Substitutions in a nanobody designed against a mealybug odorant-binding protein

The starting design was a nanobody (VHH) that sat across several helices and the adjoining loops of an odorant-binding protein from Pseudococcidae, the mealybugs. Every structure and every effect on binding reported here came from computation, not from experiment.

Target sequence: MFKLTSLILLFCVSTHVFADDIPEELKEMIKNLHNQCVGETGVSEAAIADANNGKFNGEESLKCYMKCLMASVGIIDDDGVFDGEAFVDLLPNSMKSHGEKLVKACKPEGSNACDVAYNLNLCNYNLDPSKYTLY

Starting nanobody sequence: QVQLQESGGGLVQPGGSLRLSCAASGLTAKWYLMSWYRQAPGKERELVATTGFGLKSSQYADSVKGRFTISRDNAKNTVSLQMNSLKPEDTAVYYCNLFLRDDDGLKQYWGQGTQVTVSS

Predicted complex (target, then binder):
């Protein structure tokens, strides 16, 4: 069995051109975080898929889902403080220049942490849609 | 080479407290994320709390906010989880998790787990 079955569980996974595929062990972590954050926020799977195609619906459930994922890997806190250095450190080497561009161009603005996460995700998408993935 | 050692689990009555600890050895990475996960019988493993190296505050699952506190001692590469006001639904095996990136890619390490049982 190829890794295709693991990709189905992640939904709209962007294809990578390089060998920086997500290791199998981390796919289980991502699946667990996806399920946990869907359960905590009530976001629909359709809204997640739509965001990967550039349709950001602006609903609170989607905003807080994005915050839940980012916070779960330690790059945003409950006050909406974004750790750009941690974000770039998490990226594979092939993505680090994109990450630096994001940190420079996208300001962590919003009235709460969910708004900040949403605005960062939208800004990231607009920088380069081909490099955006919401798990 | 990297090893995680958990301690502090046990049996406690509802409303009680426990403090879990996890020490990392063999760690050479400059940046790393330490987290606590838990898994109850028949359920998927869930993230409980996480703290990033540079963040001032930490992330918690909604079910534990206000009751649990994660703390980090960078000098000893140790993370702790103070668990207050424990409920029967907190019963699970608690796992320490370390996540880092090095020159060879993303790496993830798990402890062996420590049982927490909240029961009369």
């Amino acid at each position: 069995m190829f890794k295709l079955t693991s990709l189905i569980l992640l939904f709209c996974v962007s294809t990578h051109v390089f060998a920086d595929d997500i290791p199998e062990e981390l796919k289980e972590m991502i699946k667990n975080l996806h399920n946990q954050c869907v359960g905590e926020t009530g976001v629909s799977e359709a809204a997640i898929a739509d965001a990967n195609n550039g349709k950001f619906n602006g609903e609170e459930s989607l905003k807080c889902y994005m915050k839940c994922l980012m916070a779960s890997v330690g790059i945003i806190d409950d006050d909406g403080v974004f750790d750009g250095e941690a974000f770039v450190d998490l990226l594979p080497n092939s993505m680090k220049s994109h990450g630096e561009k994001l940190v420079k161009a996208c300001k962590p603005e919003g009235s709460n942490a969910c708004d900040v996460a949403y605005n960062l995700n939208l800004c990231n998408y607009n920088l380069d849609p081909s490099k955006y993935t919401l798990y | 080479q990297v090893q995680l050692q958990e301690s502090g689990g046990g049996l406690v009555q509802p409303g009680g407290s426990l403090r879990l600890s996890c020490a990392a050895s063999g760690l050479t990475a400059k940046w790393y994320l330490m987290s606590w996960y838990r898994q109850a019988p028949g359920k998927e493993r869930e993230l409980v709390a996480t703290t990033g190296f540079g963040l001032k505050s930490s992330q918690y699952a909604d079910s534990v906010k206000g009751r649990f506190t994660i703390s980090r001692d960078n000098a000893k590469n140790t993370v702790s989880l103070q668990m207050n006001s424990l409920k029967p639904e907190d019963t699970a095996v608690y796992y320490c998790n370390l996540f880092l990136r090095d020159d060879d890619g993303l790496k993830q390490y798990w402890g062996q787990g420590t049982q927490v049982t909240v029961s009369s």

Residues are numbered sequentially along each chain, not by an antibody scheme. In CDR3, F99, L106 and Q108 lay against a hydrophobic helical patch formed by target L26, M29 and L90, while R101 hydrogen-bonded to the backbone of target L90 and L91. In CDR1, W31 rested on target A86, D89 and L90, and the nanobody's L33 met target V73. In CDR2, L55 contacted target G74 and D83, S57 hydrogen-bonded to target D77, and Q59 touched target A71. Framework L47 lay against the target's L33 and S72. Each mutant was built on, and compared with, the best design up to that point, called the baseline.

After F99->L in CDR3, the predicted affinity for the target was much higher. The phenylalanine had pressed against target L26, M29 and L90, whereas the leucine only grazed L26 and L90. R101 lost its contact with target P92, but CDR2 engaged more of the target, with L55 reaching I76 and D77 and S57 settling against D77. The smaller side chain may have kept the site hydrophobic while letting the rest of the nanobody sit closer. This mutant became the baseline.

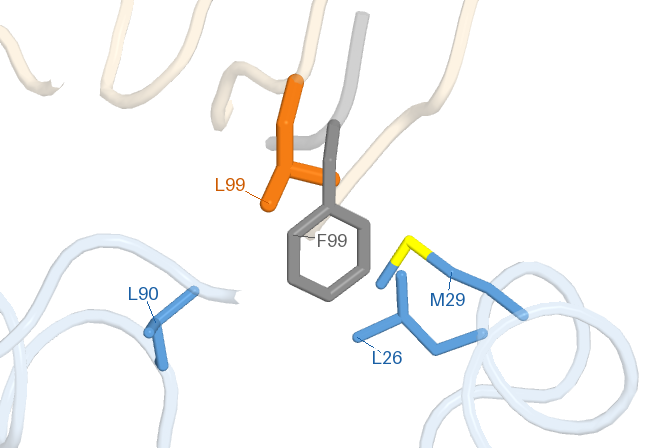
F99->L is shown with target L26, M29 and L90, with the old side chain in gray, the new one in orange and target residues in blue. Each close-up shows one of several predicted models, with close polar atoms joined by dashes; the text counts only contacts that most of the models share.

For predicted binding, the combination of Y32->Q in CDR1, S58->N and Q59->Y in CDR2, and Q108->R in CDR3 was very harmful. Y32 had lain against target D89 and hydrogen-bonded to it, and Q59 had rested on target A71. S58 had only brushed target D78, as Q108 had E25 and M29. The mutant could not be placed reliably on the target, so its contacts were unknown and no single substitution could be blamed. The baseline was kept.

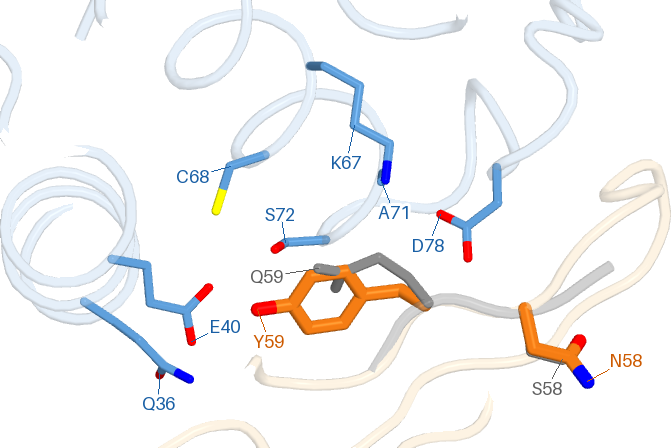
Q59->Y and S58->N are shown near target K67, A71, S72 and D78, with the mutant laid onto the earlier design's pose.

Together, S57->N in CDR2 and R101->H, L106->E and Q108->L in CDR3 were predicted to be strongly unfavorable for binding. S57 had hydrogen-bonded to target D77 and the D78 backbone, and R101 to the backbone of target D89. L106 had covered target L26 and L90, while Q108 made only slight contact. No dependable binding arrangement emerged. A carboxylate at 106 would be a poor partner for two leucines, but its effect could not be separated from the others. None of these substitutions was retained.

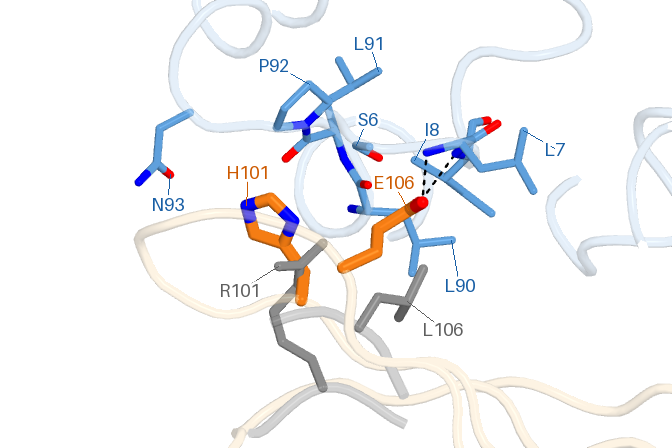
R101->H and L106->E are shown with target residues including L90, L91, P92 and N93.

After R101->L alone, the modelled affinity was much lower. The arginine in CDR3 had donated a hydrogen bond to the backbone of target D89, despite lying near the like-charged target K96. A leucine side chain cannot make that bond, which may have mattered in this baseline, although the mutant's position was too uncertain to confirm it. R101 stayed.

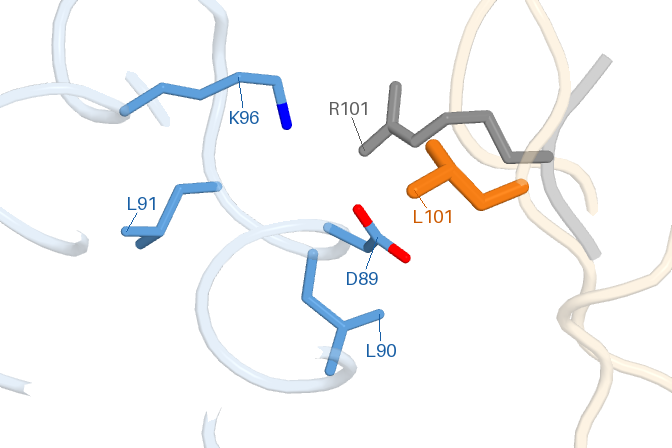
R101->L is shown near target D89, L90, L91 and K96, with the mutant laid onto the earlier design's pose.

For binding to the target, L33->V in CDR1 was computed to be beneficial. The leucine had sat firmly on target V73, and the shorter valine touched it only lightly. S57 also lost its hydrogen bond to the backbone of target D78. These losses did not explain the gain, though a compact hydrophobic residue may simply have fitted more easily against the end of this helix. V33 was carried forward.

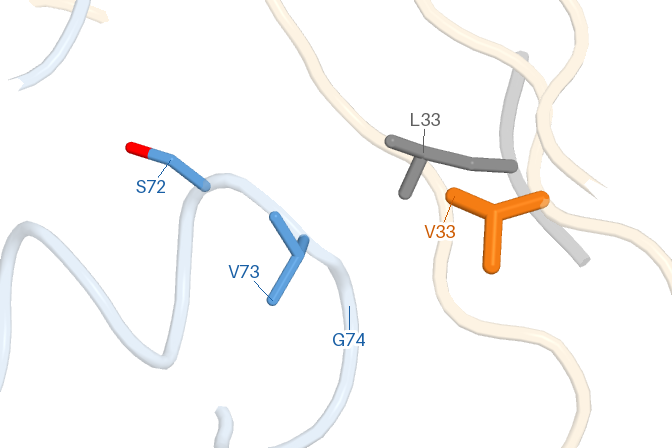
L33->V is shown with target S72, V73 and G74.

L106->F in CDR3 was predicted to be strongly unfavorable for binding. The leucine had contacted target L26, and the phenylalanine reached both L26 and L90, while nearby Q108 lost its contact with L26. The rigid ring may have disturbed how CDR3 lay on the patch, although the contacts alone hardly accounted for so large a loss. L106 was kept.

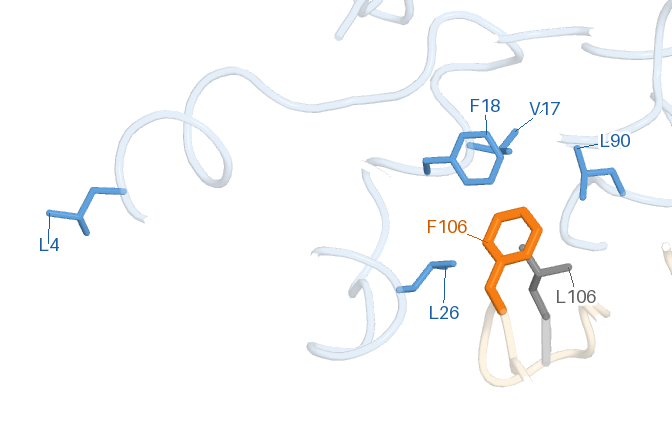
L106->F is shown with target residues including L26 and L90.

After G52->D in CDR2, the expected affinity was much lower. The glycine had barely reached target G74. The aspartate pressed against G74 and brought a negative charge close to target D83, and L55 came away from target I76, D77 and V81. Charge repulsion and added bulk probably pushed CDR2 off this acidic loop. The substitution was dropped.

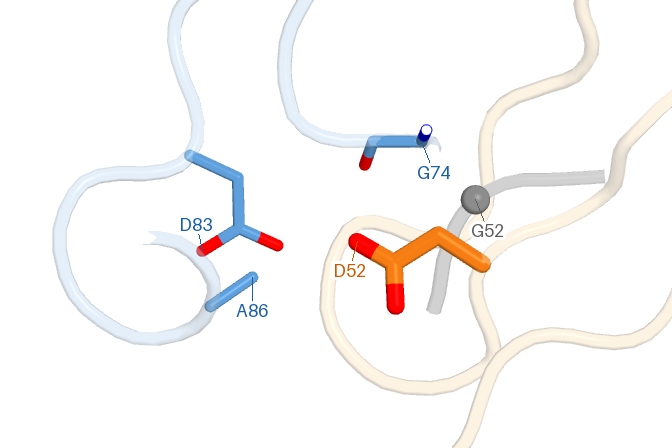
G52->D is shown with target G74, D83 and A86.

For modelled binding, S58->R in CDR2 was harmful. Like the serine, the arginine only skimmed target D78, and it formed no salt bridge despite the opposite charge. Meanwhile L55 lost contact with target D77 and V81. The mutant thus appeared to loosen CDR2 without gaining anything from the acidic surroundings, and the baseline was unchanged.

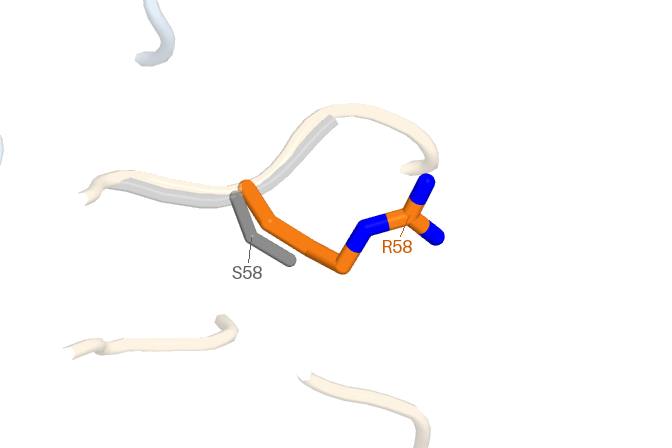
S58->R is shown, with no target residue close enough to be drawn.

Q108->A in CDR3 was favorable for predicted binding. The glutamine had lain against target L26 and M29, whereas the alanine only brushed L26. In exchange, L99 gained contact with target M29. Removing a long polar side chain from the edge of the hydrophobic patch plausibly let L99 settle onto it. This mutant became the baseline.

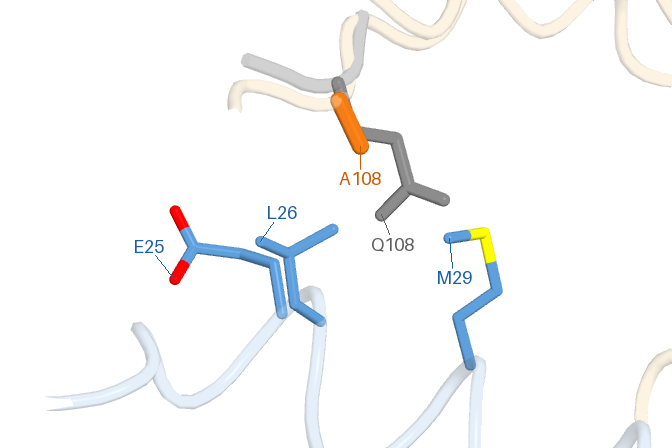
Q108->A is shown with target E25, L26 and M29.

After K30->S and W31->T in CDR1, G54->S in CDR2 and L100->A in CDR3, the computed affinity was higher. The tryptophan had covered target A86, D89 and L90. The threonine gave up L90 but kept the other contacts and added a hydrogen bond to D89, whose carboxylate suits a hydroxyl partner. Positions 30 and 100 made no consistent contact before or after, and position 54 remained at the fringe of target D83. Elsewhere, V33 gained target G74, and R101 hydrogen-bonded to target N93 and lay against K96. L99 lost its contact with target L90, and R101 its bond to that residue's backbone. The gain could not be assigned to any one substitution, and all four were carried forward.

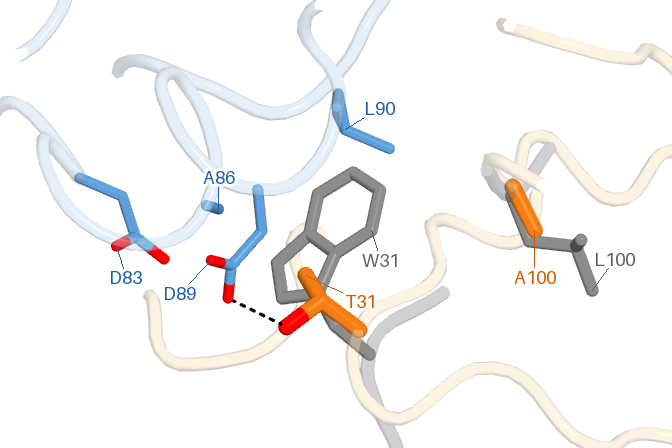
W31->T and L100->A are shown with target D83, A86, D89 and L90.

For binding to the target, K107->R in CDR3 was predicted to be essentially inconsequential. The lysine had made only glancing contact with target E25 and L26. The arginine formed a salt bridge with E25, while S57 no longer rested against target D77. Exposed salt bridges often contribute little because water competes for both charges, and any gain here may have been offset in CDR2. K107 remained in the baseline.

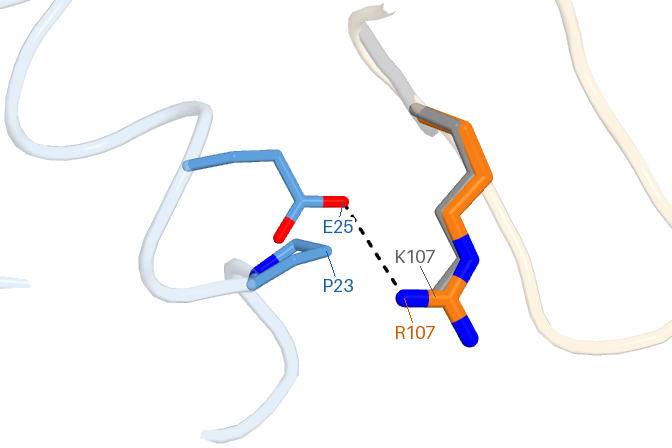
K107->R is shown with target P23 and E25.

The combination of V33->F in CDR1 with L99->A, R101->Y and A108->G in CDR3 was strongly unfavorable for modelled binding. V33 had contacted target V73 and G74, and L99 target M29 and V73. R101 had hydrogen-bonded to target N93 and the backbone of D89 and L91, while A108 lightly touched target E25, L26 and M29. The mutant had no trustworthy position on the target. Enlarging one neighbor of V73 while shrinking another may have spoiled the fit, but the individual effects were unresolved. The baseline was kept.

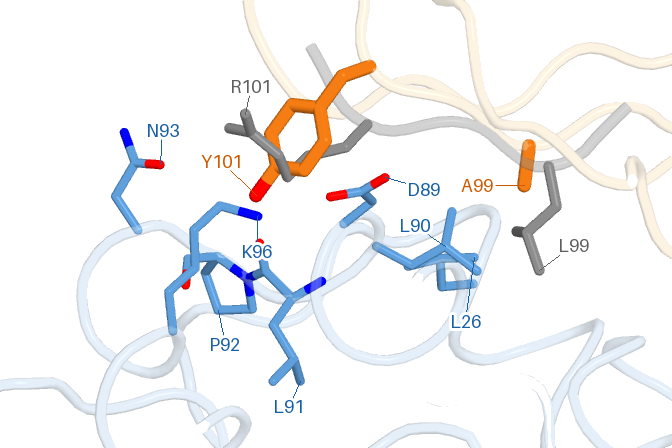
R101->Y and L99->A are shown near target L26, D89, L90, N93 and K96, with the mutant laid onto the earlier design's pose.

After L55->I and S57->L in CDR2 and L99->R and L106->F in CDR3, the predicted affinity was much lower. The nanobody took up a different orientation, in which the two loops roughly traded places. L55 and S57 had held the target loop around D77, but I55 now met target M29, L33 and V73, and L57 met L26, M29 and V73. L99 and L106 had covered the hydrophobic patch, but R99 now formed salt bridges with target D83 and E85, and F106 lay on V81, F82 and D83. A charge at 99 and a more hydrophobic CDR2 may together have encouraged the exchange. The mutant was discarded.

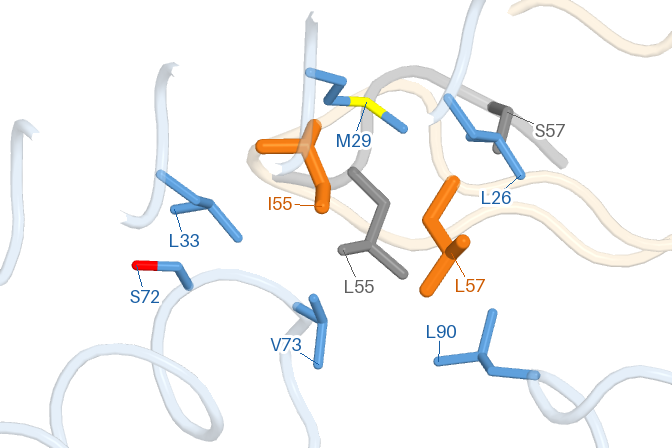
L55->I and S57->L are shown with target L26, M29, L33 and V73, with the old nanobody laid onto the new pose.

For expected binding, A108->Y in CDR3 was harmful. The alanine had lightly touched target E25, L26 and M29. The tyrosine sat squarely on L26, but L99 lost the contact with target M29 that it had gained when position 108 was shortened. As with glutamine, a large side chain here seemed to hold L99 away from the patch. A108 was retained.

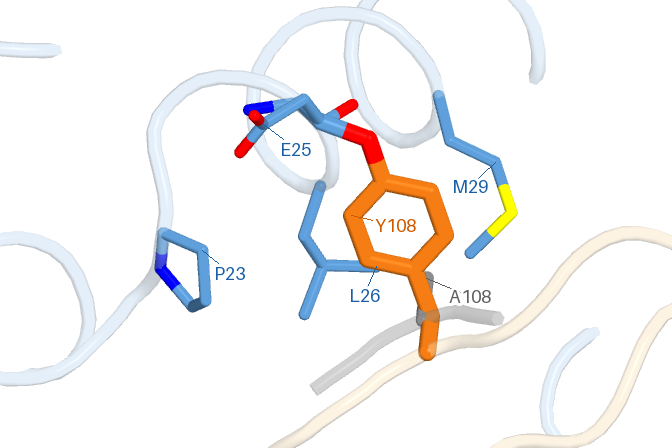
A108->Y is shown with target P23, E25, L26 and M29.

R101->L, made again on the current baseline, was about neutral for predicted binding. The arginine's hydrogen bonds to target N93 and the backbone of D89 and L91 were lost, but so was the like-charge approach to target K96. The leucine instead lay on the nonpolar L90, L91 and P92 of the target, which may have balanced the loss. The contrast with the earlier result suggested that the substitutions adopted since then had made the interface less dependent on this arginine. R101 stayed in the baseline.

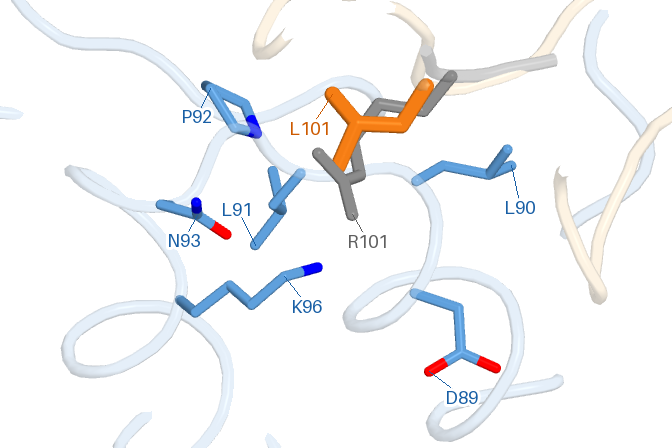
R101->L is shown with target D89, L90, L91, P92, N93 and K96.

After L99->A in CDR3, the computed affinity was lower. The leucine had spanned target M29 and V73, whereas the alanine only grazed target L90, and V33 lost contact with target G74. Alanine was probably too small to fill a site where phenylalanine had seemed too large. L99 was kept.

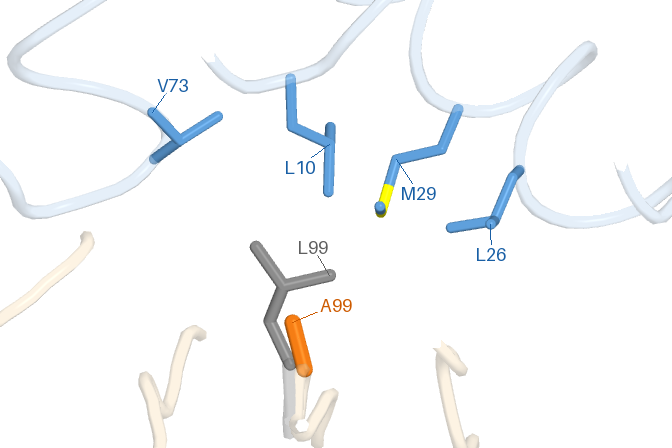
L99->A is shown with target residues including L26, M29 and V73.

The best design overall carried K30->S, W31->T, L33->V, G54->S, F99->L, L100->A and Q108->A. It was predicted to bind much better than the starting design, and its interface was modelled with confidence.

Final nanobody sequence: QVQLQESGGGLVQPGGSLRLSCAASGLTASTYVMSWYRQAPGKERELVATTGFSLKSSQYADSVKGRFTISRDNAKNTVSLQMNSLKPEDTAVYYCNLLARDDDGLKAYWGQGTQVTVSS

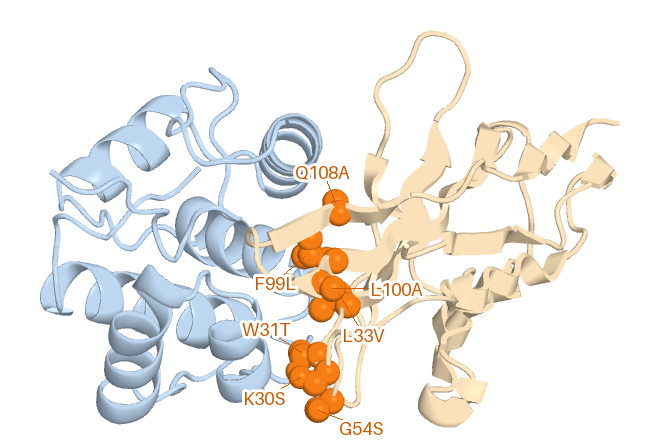
The whole final complex is shown with the target in pale blue, the nanobody in pale orange and the side chains that differ from the start as orange spheres.

On the target's hydrophobic surface of L26, M29, V73 and L90, the predictions favored modest aliphatic side chains: leucine at nanobody positions 99 and 106, valine at 33 and a small alanine at 108. Framework Y37, L47 and W110 extended this cover over target M29, L33 and S72, with T50 and Q59 hydrogen-bonding to the target's S72 backbone and K67, respectively. Along the acidic target loop from I75 to D83, the preferred arrangement had L55 lying on the loop, S57 hydrogen-bonding to it, and small uncharged residues at 52 and 58. Near target D89, T31 supplied a hydrogen bond, though it was adopted only as part of a group. Arginine at 101 was the safer choice, since leucine matched it in only one of the two backgrounds tried.

The predictions disfavored aromatic rings at 99, 106 and 108, trimming 99 to alanine, an acidic residue at 52 beside target D83, and arginine at 58. An added salt bridge to target E25 brought no clear benefit. Overall, they favored side chains sized to let CDR2 and CDR3 lie against the target at the same time over larger ones that made more contact locally.